An arginine on a strand of the target, reached by both antibody chains, is the most distinctive residue of this site. The target is an HPF/RaiA family ribosome-associated protein from Nocardioides, or possibly one domain of it, and the binder is an antibody Fv. Every structure here, and every gain, loss or lack of change, is a computed estimate rather than a measurement.

Target sequence: MEIQINADKHVAVDDQLRDRVREELDSVLAHVEHTVTRVEVHFRDDSPVRAVGPHIRCLLEARPSGREPVTVEAIAATATEALVGARHKLEARLQHVFDRVGATRLRATIRGR

Starting antibody: VH: QVQLQESGAEVMKPGASVKISCKATGYISEYQRLEWMKQRPGGGLEYIGEIILEDGNTYYNEKFKGKATFTADTSSNTAYMQLSSLTSEDSAVYYCARDQGFPYYWGQGTTLTVSS VL: DIELTQSPATLSVTPGDSVSLSCRASQSISNNLHWYQQKSHEPPRLLIKYASTLLSGIPSRFSGSGSGTDFTLSINSVETEDFGMYFCGQSYDRPYTFGGGTKLEIK

Here is the predicted structure of the unmutated complex.
């Protein structure tokens, strides 16, 4: 799986965060099949003007073979927490996409008379 | 497929206020952010700021603080930008854009003309 | 604020020419640089994200390169539909900023 990581000025992408990104996205691979070969990861500091503590945004874009890209996001106090939240959403969203493909194939076959 | 629909063109007098809308359709996450940009005739683009639709959290470019105010209506997935105390310097096309780490999908633009 | 300086301001070419447009940032922005095309009376259209990633549906004659402070948009064999304005924009730090643009026009 190819993983691209981008961040704004305010989120440091060190080796520990890179390793964690790979670990979390490898878990998605185990659940959603071999058809996702590239995932883009984007970190941004989304702290509101009057918030206490940081609000880090993680956006994930997955590109399933032969399908439109899937984009999800989460915000949390740390990059790692935001990544974990976004990974959960990506996993659920990819499962939903594949279930719709299955339902579409079922509809295509039932009234072929 | 995200579509953004902005409100129609406006002609205003100096000193007035105007409210421009941007409606988002398609898949919208709970953290969907919309950004606003200004483009004067013959000119470059200026980032005004952004709002998160679900919770109304905002960021304003310091240049536009006191000029622009963002609000959102979560039930209709519509963001609003109010421009106050209009002058001829506010005459421009105003774009909203859907964020994917940066301005990604752009609306059609709202032309504002401020004239005496 | 991070300043983006585009050059040249105007580029006059004949269809079939290959061209390069420059965008220089006042400080390193890593790869947080995006290229947009804007035709008269239209909104900007994203061509390339994160310096070099071509969007789906954009012709392969467009490409982007660079990182840090120096970025290039290249068009191999310009077509008549390519004439218009080109802007770079950065998302490294708020406020986001845009270059002044390069006008690509027919010679």

Binder residues carry H: for the heavy chain or L: for the light, and target residues, such as that arginine, Arg44, have no prefix. Numbering is sequential along each chain. Each design is built on and compared with the current lead, initially the starting antibody.

Problem: What happens with proline in place of H:Glu30, alanine in place of H:Glu35 and lysine in place of L:Asp93? In CDR-H1, H:Glu30 forms a salt bridge with Lys89 and H:Glu35 grazes Arg44. In CDR-L3, L:Asp93 packs against Lys9, pairs with its charge and hydrogen-bonds to His10.

Solution: The design is predicted to destabilize the complex greatly and is dropped. No reliable pose emerges. Losing acidic partners for the target's lysines is a plausible cause, but the substitutions cannot be judged separately.

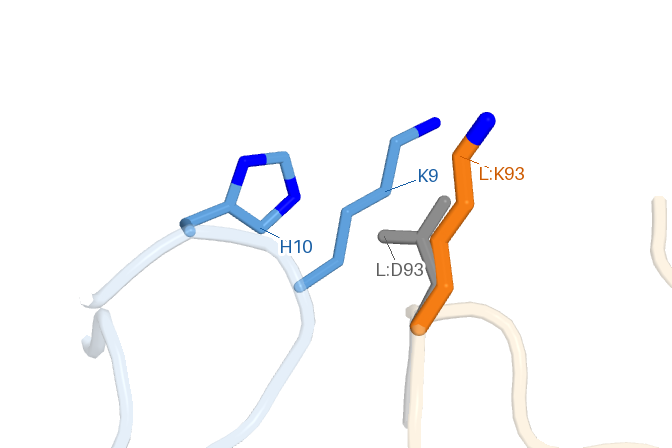
Lysine in place of L:Asp93, overlaid on the lead's pose near Lys9 and His10, with the old side chain gray, the new one orange and target residues blue. Throughout, dashed lines are the polar contacts of just the one model drawn; the discussion ignores those that don't recur across predictions.

Problem: How does the lead respond to threonine in place of H:Ser29, glutamate in place of H:Asp99 and phenylalanine in place of L:Asp93? The CDR-H1 serine packs against and hydrogen-bonds to Glu73. H:Asp99, in CDR-H3, forms salt bridges with Arg44 and Arg57, while L:Asp93 holds Lys9 and His10.

Solution: This combination is predicted to destabilize the complex severely, so the lead stays. The pose is too uncertain to read. The heavy-chain substitutions are conservative, so suspicion falls on the lost light-chain charge, though this design does not isolate it.

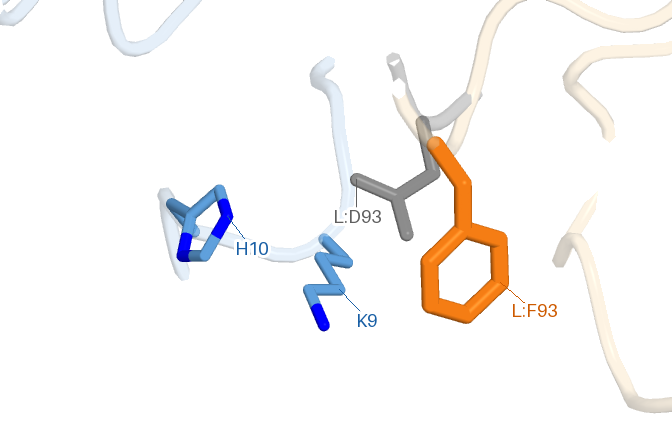
Phenylalanine in place of L:Asp93, beside Lys9 and His10.

Problem: What follows from glycine in place of H:Tyr31, glutamate in place of H:Gln32 and glutamine in place of L:Thr53? In CDR-H1, the tyrosine rests on Ile75 and the glutamine has no lasting target contact. The CDR-L2 threonine brushes Gln4, Arg38 and Glu40.

Solution: A large destabilization is predicted, and nothing is kept. The antibody cannot be placed with confidence, and the sparse original contacts do not explain so great a loss.

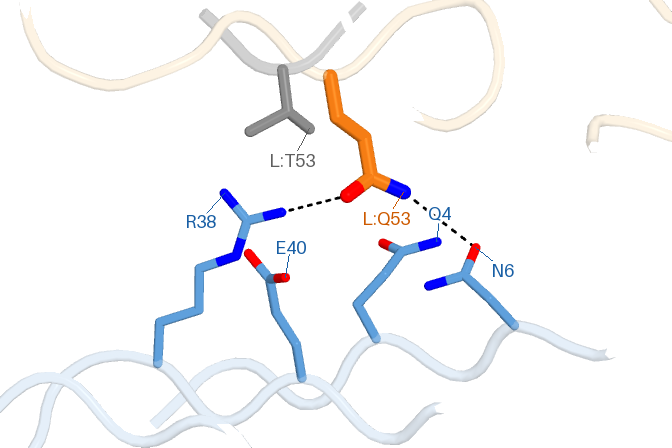
Glutamine in place of L:Thr53, near Gln4, Asn6, Arg38 and Glu40.

Problem: What about methionine in place of H:Glu35, which only skims Arg44?

Solution: Predicted stability is essentially unchanged, and the lead stands. Methionine makes no persistent contact with the target. The glutamate probably lies too far from Arg44 for its charge to matter much.

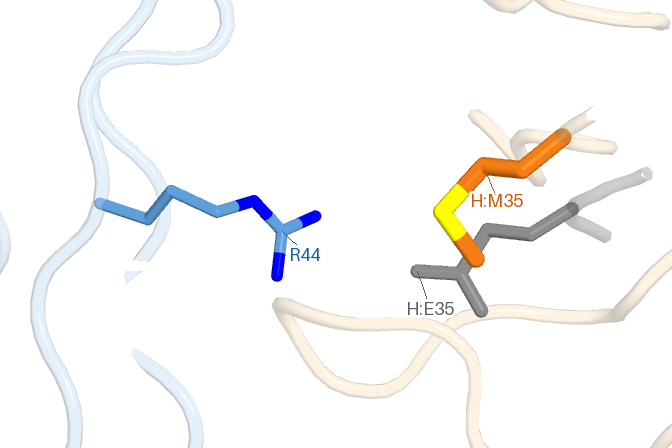
Methionine in place of H:Glu35, with Arg44.

Problem: What is the effect of tryptophan in place of L:Asp93, the partner of Lys9 and His10?

Solution: On its own, this substitution is predicted to destabilize the complex sharply, and it is discarded. No dependable pose is found. Lysine, phenylalanine and tryptophan here all accompany large losses, although only tryptophan is tested alone. The likely reason is that this loop of the target favors a small, negatively charged neighbor.

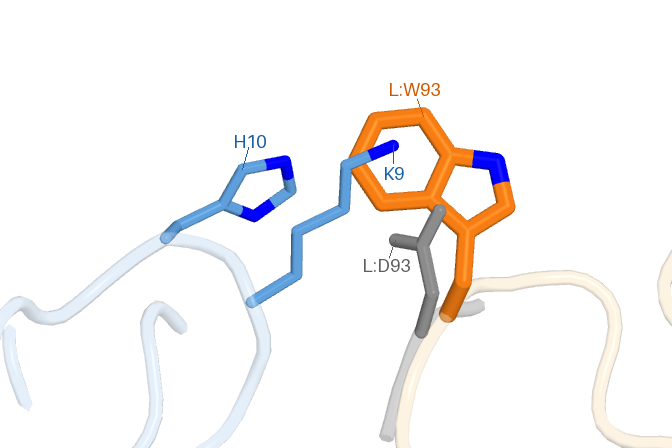
Tryptophan in place of L:Asp93, next to Lys9 and His10.

Problem: How does glycine in place of L:Tyr50 fare? This CDR-L2 tyrosine lies against Asn6 and His42 and hydrogen-bonds to the histidine.

Solution: The complex is predicted to be about as stable as before, so tyrosine stays. Glycine makes only glancing contact with Gln4 and Asn6, and L:Asp93 loses its hydrogen bond to His10. Despite its contacts, the ring apparently adds little net stability.

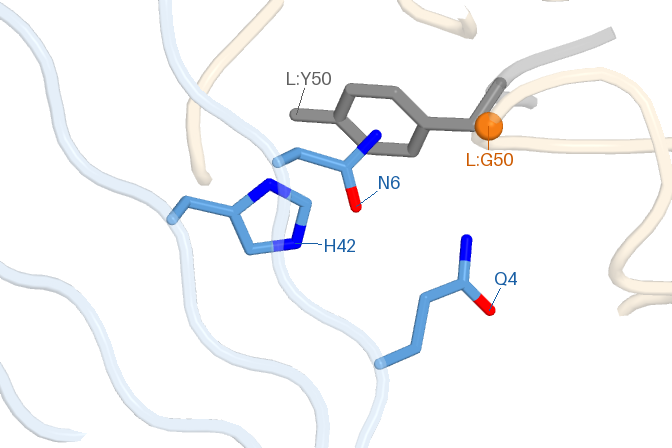
Glycine in place of L:Tyr50, near Gln4, Asn6 and His42.

Problem: What comes of valine in place of H:Arg33, arginine in place of L:Asn32 and valine in place of L:Thr53? The CDR-H1 arginine packs against Asp46 in a salt bridge, but sits near the like charges of Arg44 and Arg57. L:Asn32, in CDR-L1, hydrogen-bonds to the backbone of Ala7, and L:Thr53 lightly touches Gln4, Arg38 and Glu40.

Solution: Together they are predicted to destabilize the complex greatly, and none is retained. No trustworthy pose results. A long arginine may fit poorly where asparagine meets the target's backbone, but any of the substitutions could be responsible.

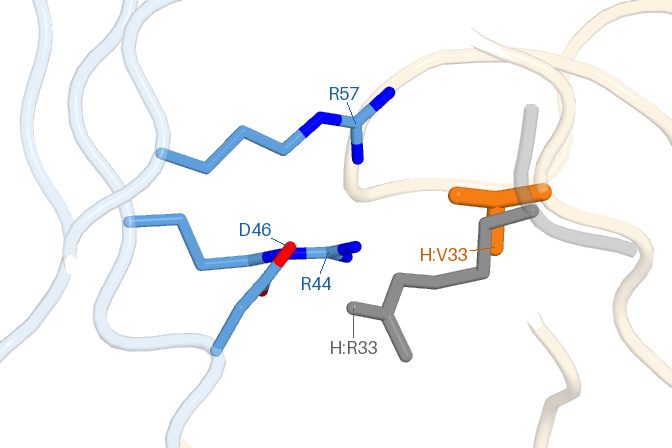
Valine in place of H:Arg33, overlaid on the lead's pose with Arg44, Asp46 and Arg57.

Problem: What does phenylalanine in place of H:Asp99 do, given the aspartate's salt bridges with Arg44 and Arg57?

Solution: It is predicted to leave stability roughly where it was, and the lead is unchanged. The ring packs against Arg44, H:Gln100 settles on Leu59, and H:Arg33 gains a hydrogen bond to the backbone of Asp46. Aromatic rings pair well with arginine, so the new contacts may offset the lost salt bridges.

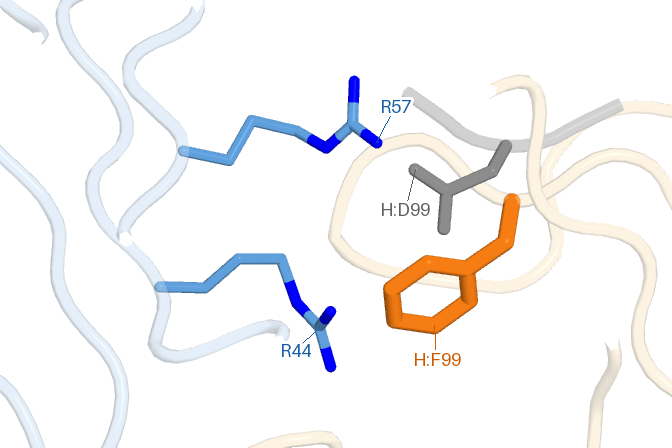
Phenylalanine in place of H:Asp99, with Arg44 and Arg57.

Problem: What changes with serine in place of H:Tyr31, whose ring covers Ile75?

Solution: No appreciable shift in stability is predicted, and serine is not adopted. It hydrogen-bonds to Glu73, seemingly an even trade for the tyrosine's hydrophobic contact.

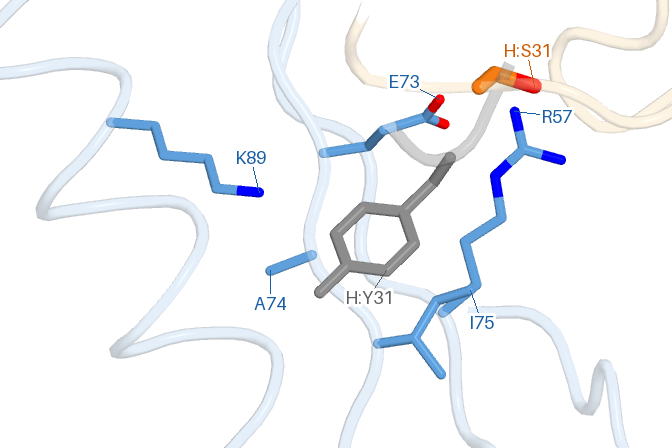
Serine in place of H:Tyr31, among Arg57, Glu73, Ala74, Ile75 and Lys89.

Problem: What results from arginine in place of H:Glu54, a CDR-H2 residue with no sustained target contact?

Solution: The substitution is predicted to stabilize the complex, and this design becomes the current lead. The arginine also stays clear of the target, but H:Asp55 gains a salt bridge with Arg50, and H:Asn57 shifts from Pro48 to Val49. The effect appears indirect, perhaps a resettling of CDR-H2 against that target loop.

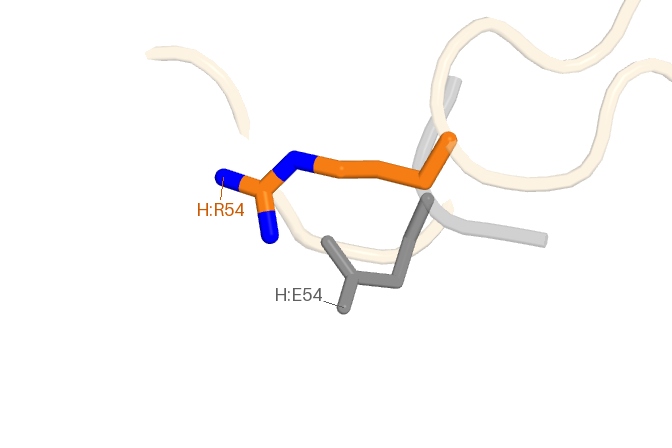
Arginine in place of H:Glu54, with no target residue close enough to draw.

Problem: How does the complex take methionine in place of H:Gly101? This CDR-H3 glycine just reaches Arg44 and Arg57.

Solution: Methionine is predicted to stabilize the complex and is carried into the current lead. It packs against His42, Phe43, Arg44, Arg57 and Leu59, and its backbone hydrogen-bonds to Arg44. H:Tyr31 gains a backbone hydrogen bond to Arg57, while H:Asp99 loses its salt bridge with Arg57 and L:Arg94 its hydrogen bond to the Asp45 backbone. The flexible, nonpolar side chain probably fills space over the target's strands that glycine leaves empty.

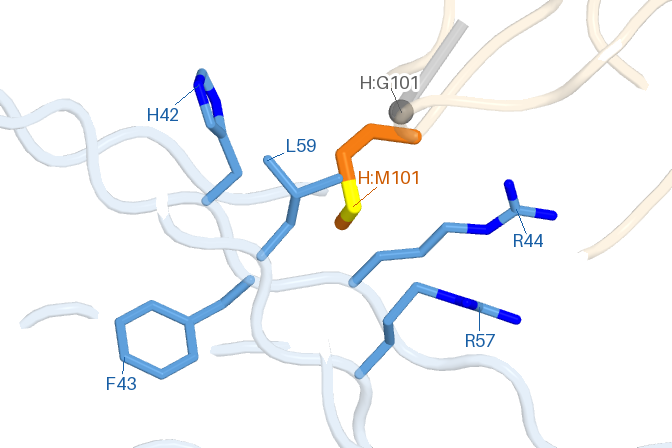
Methionine in place of H:Gly101, among His42, Phe43, Arg44, Arg57 and Leu59.

Problem: What happens with isoleucine in place of H:Arg33, asparagine in place of H:Asp55 and asparagine in place of L:Ser30? H:Arg33 now packs against Arg44, still pairing with Asp46 and facing the positive charges of Arg44 and Arg57. Neither H:Asp55 nor L:Ser30, in CDR-L1, holds a stable contact in this lead.

Solution: The set is predicted to stabilize the complex, and all of it passes into the current lead. Isoleucine grazes Arg44, Asp46, Val49 and Arg57, and neither asparagine engages the target. L:Arg94 pairs with Asp46 and regains its bond to the Asp45 backbone, while H:Tyr31 loses some packing against Glu73. Relief of charge repulsion is a reasonable explanation, though no substitution is isolated, and the earlier design with valine here shows that removing this arginine is no guarantee.

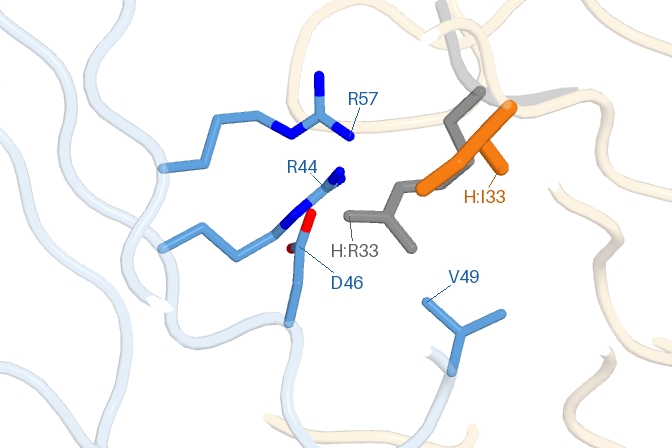
Isoleucine in place of H:Arg33, near Arg44, Asp46, Val49 and Arg57.

Problem: What follows from phenylalanine in place of H:Gln32, arginine in place of H:Ile33 and serine in place of L:Asn30? Of the outgoing residues, only the isoleucine touches the target, lightly, at Arg44, Asp46, Val49 and Arg57.

Solution: These substitutions are predicted to destabilize the complex and are set aside. Arginine recovers the Asp46 salt bridge and packs against Arg57, but again brings positive charge close to it and to Arg44. Phenylalanine and serine make no lasting contact. H:Asp99 pairs with Arg57 again, yet H:Tyr31 loses its backbone bond there, and H:Glu50 and H:Ile52 come off Val49. Repulsion fits the result, although the other substitutions may contribute.

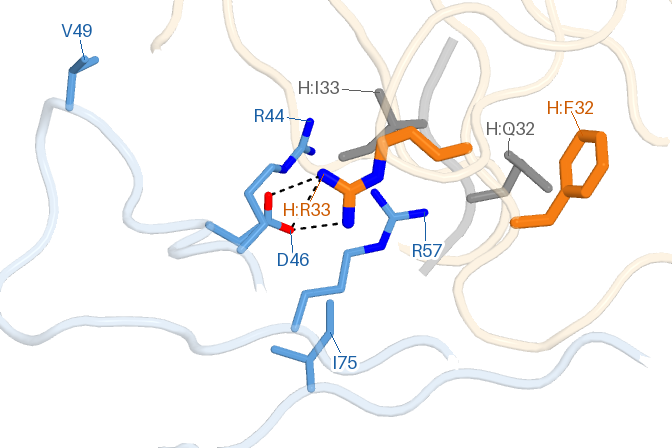
Arginine in place of H:Ile33 and phenylalanine in place of H:Gln32, with Arg44, Asp46, Val49, Arg57 and Ile75.

Problem: What is the effect of glycine in place of H:Met101, which nestles among His42, Phe43, Arg44, Arg57 and Leu59 and bonds to Arg44 through its backbone?

Solution: Glycine is predicted to destabilize the complex, so methionine remains. The backbone hydrogen bond survives, but the packing disappears, as does the contact of H:Gln100 with Leu59. The light chain loses some polar contacts and gains others. The methionine's benefit therefore seems to come from its side chain.

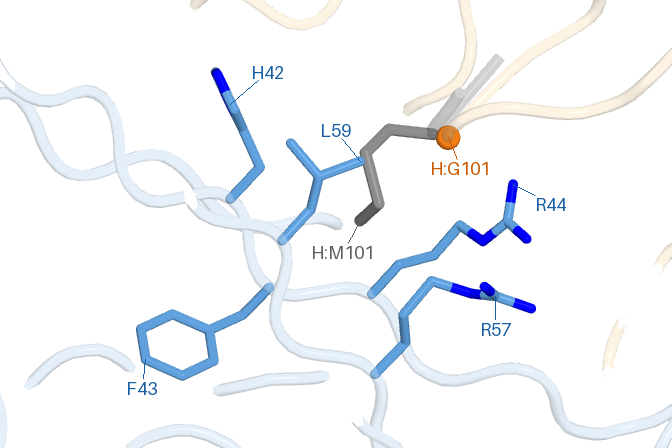
Glycine in place of H:Met101, with His42, Phe43, Arg44, Arg57 and Leu59.

Problem: How does tryptophan in place of H:Asp99 fare, where the aspartate now forms a salt bridge only with Arg44?

Solution: The prediction is that it destabilizes the complex, and aspartate stays. Tryptophan packs against Arg44 and Arg57, and H:Glu50 pairs with Arg44. However, H:Glu50 and H:Ile52 leave Val49, and H:Met101 loses its backbone bond to Arg44. Since phenylalanine is tolerated in the starting antibody, the larger ring, perhaps crowding the methionine, is a likelier cause than lost charge alone.

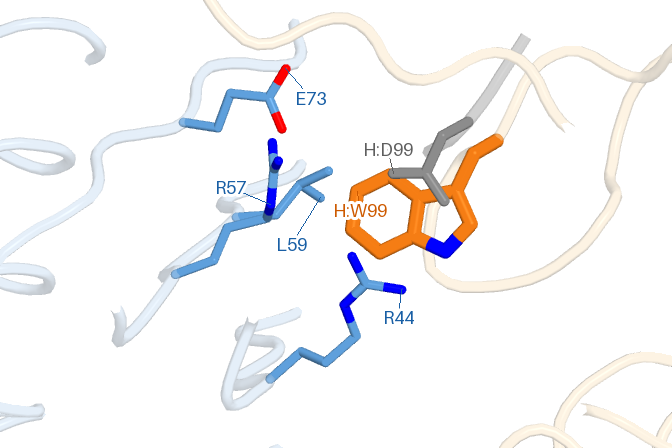
Tryptophan in place of H:Asp99, near Arg44, Arg57, Leu59 and Glu73.

The best design overall carries isoleucine in place of H:Arg33, arginine in place of H:Glu54, asparagine in place of H:Asp55, methionine in place of H:Gly101 and asparagine in place of L:Ser30. It is predicted to form a far more stable complex than the starting antibody, with a confidently modelled interface.

Final antibody: VH: QVQLQESGAEVMKPGASVKISCKATGYISEYQILEWMKQRPGGGLEYIGEIILRNGNTYYNEKFKGKATFTADTSSNTAYMQLSSLTSEDSAVYYCARDQMFPYYWGQGTTLTVSS VL: DIELTQSPATLSVTPGDSVSLSCRASQSINNNLHWYQQKSHEPPRLLIKYASTLLSGIPSRFSGSGSGTDFTLSINSVETEDFGMYFCGQSYDRPYTFGGGTKLEIK

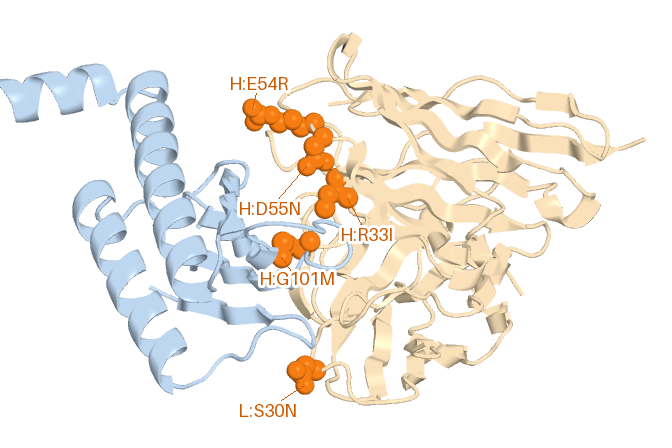
The whole final complex, with the target pale blue, the binder pale orange and side chains that differ from the start as orange spheres.

For this target, the predictions favor a flexible, nonpolar side chain at H:101, packed between His42, Arg44, Arg57 and Leu59, and a small acidic one at L:93, facing Lys9 and His10. They also favor arginine over glutamate at H:54, apparently indirectly, and more tentatively isoleucine over arginine at H:33. Supporting modelled contacts come from H:Asp99 and L:Tyr96 at Arg44, L:Arg94 at Asp46, L:Asn32 at the Ala7 backbone, L:Lys49 at Glu40 and Glu61, and CDR-H2 around Val49. H:31, H:35 and L:50 each tolerate a very different side chain in the starting antibody. The predictions argue against glycine at H:101, tryptophan at H:99, bulky or positive residues at L:93, and probably positive charge at H:33, beside the target's arginines.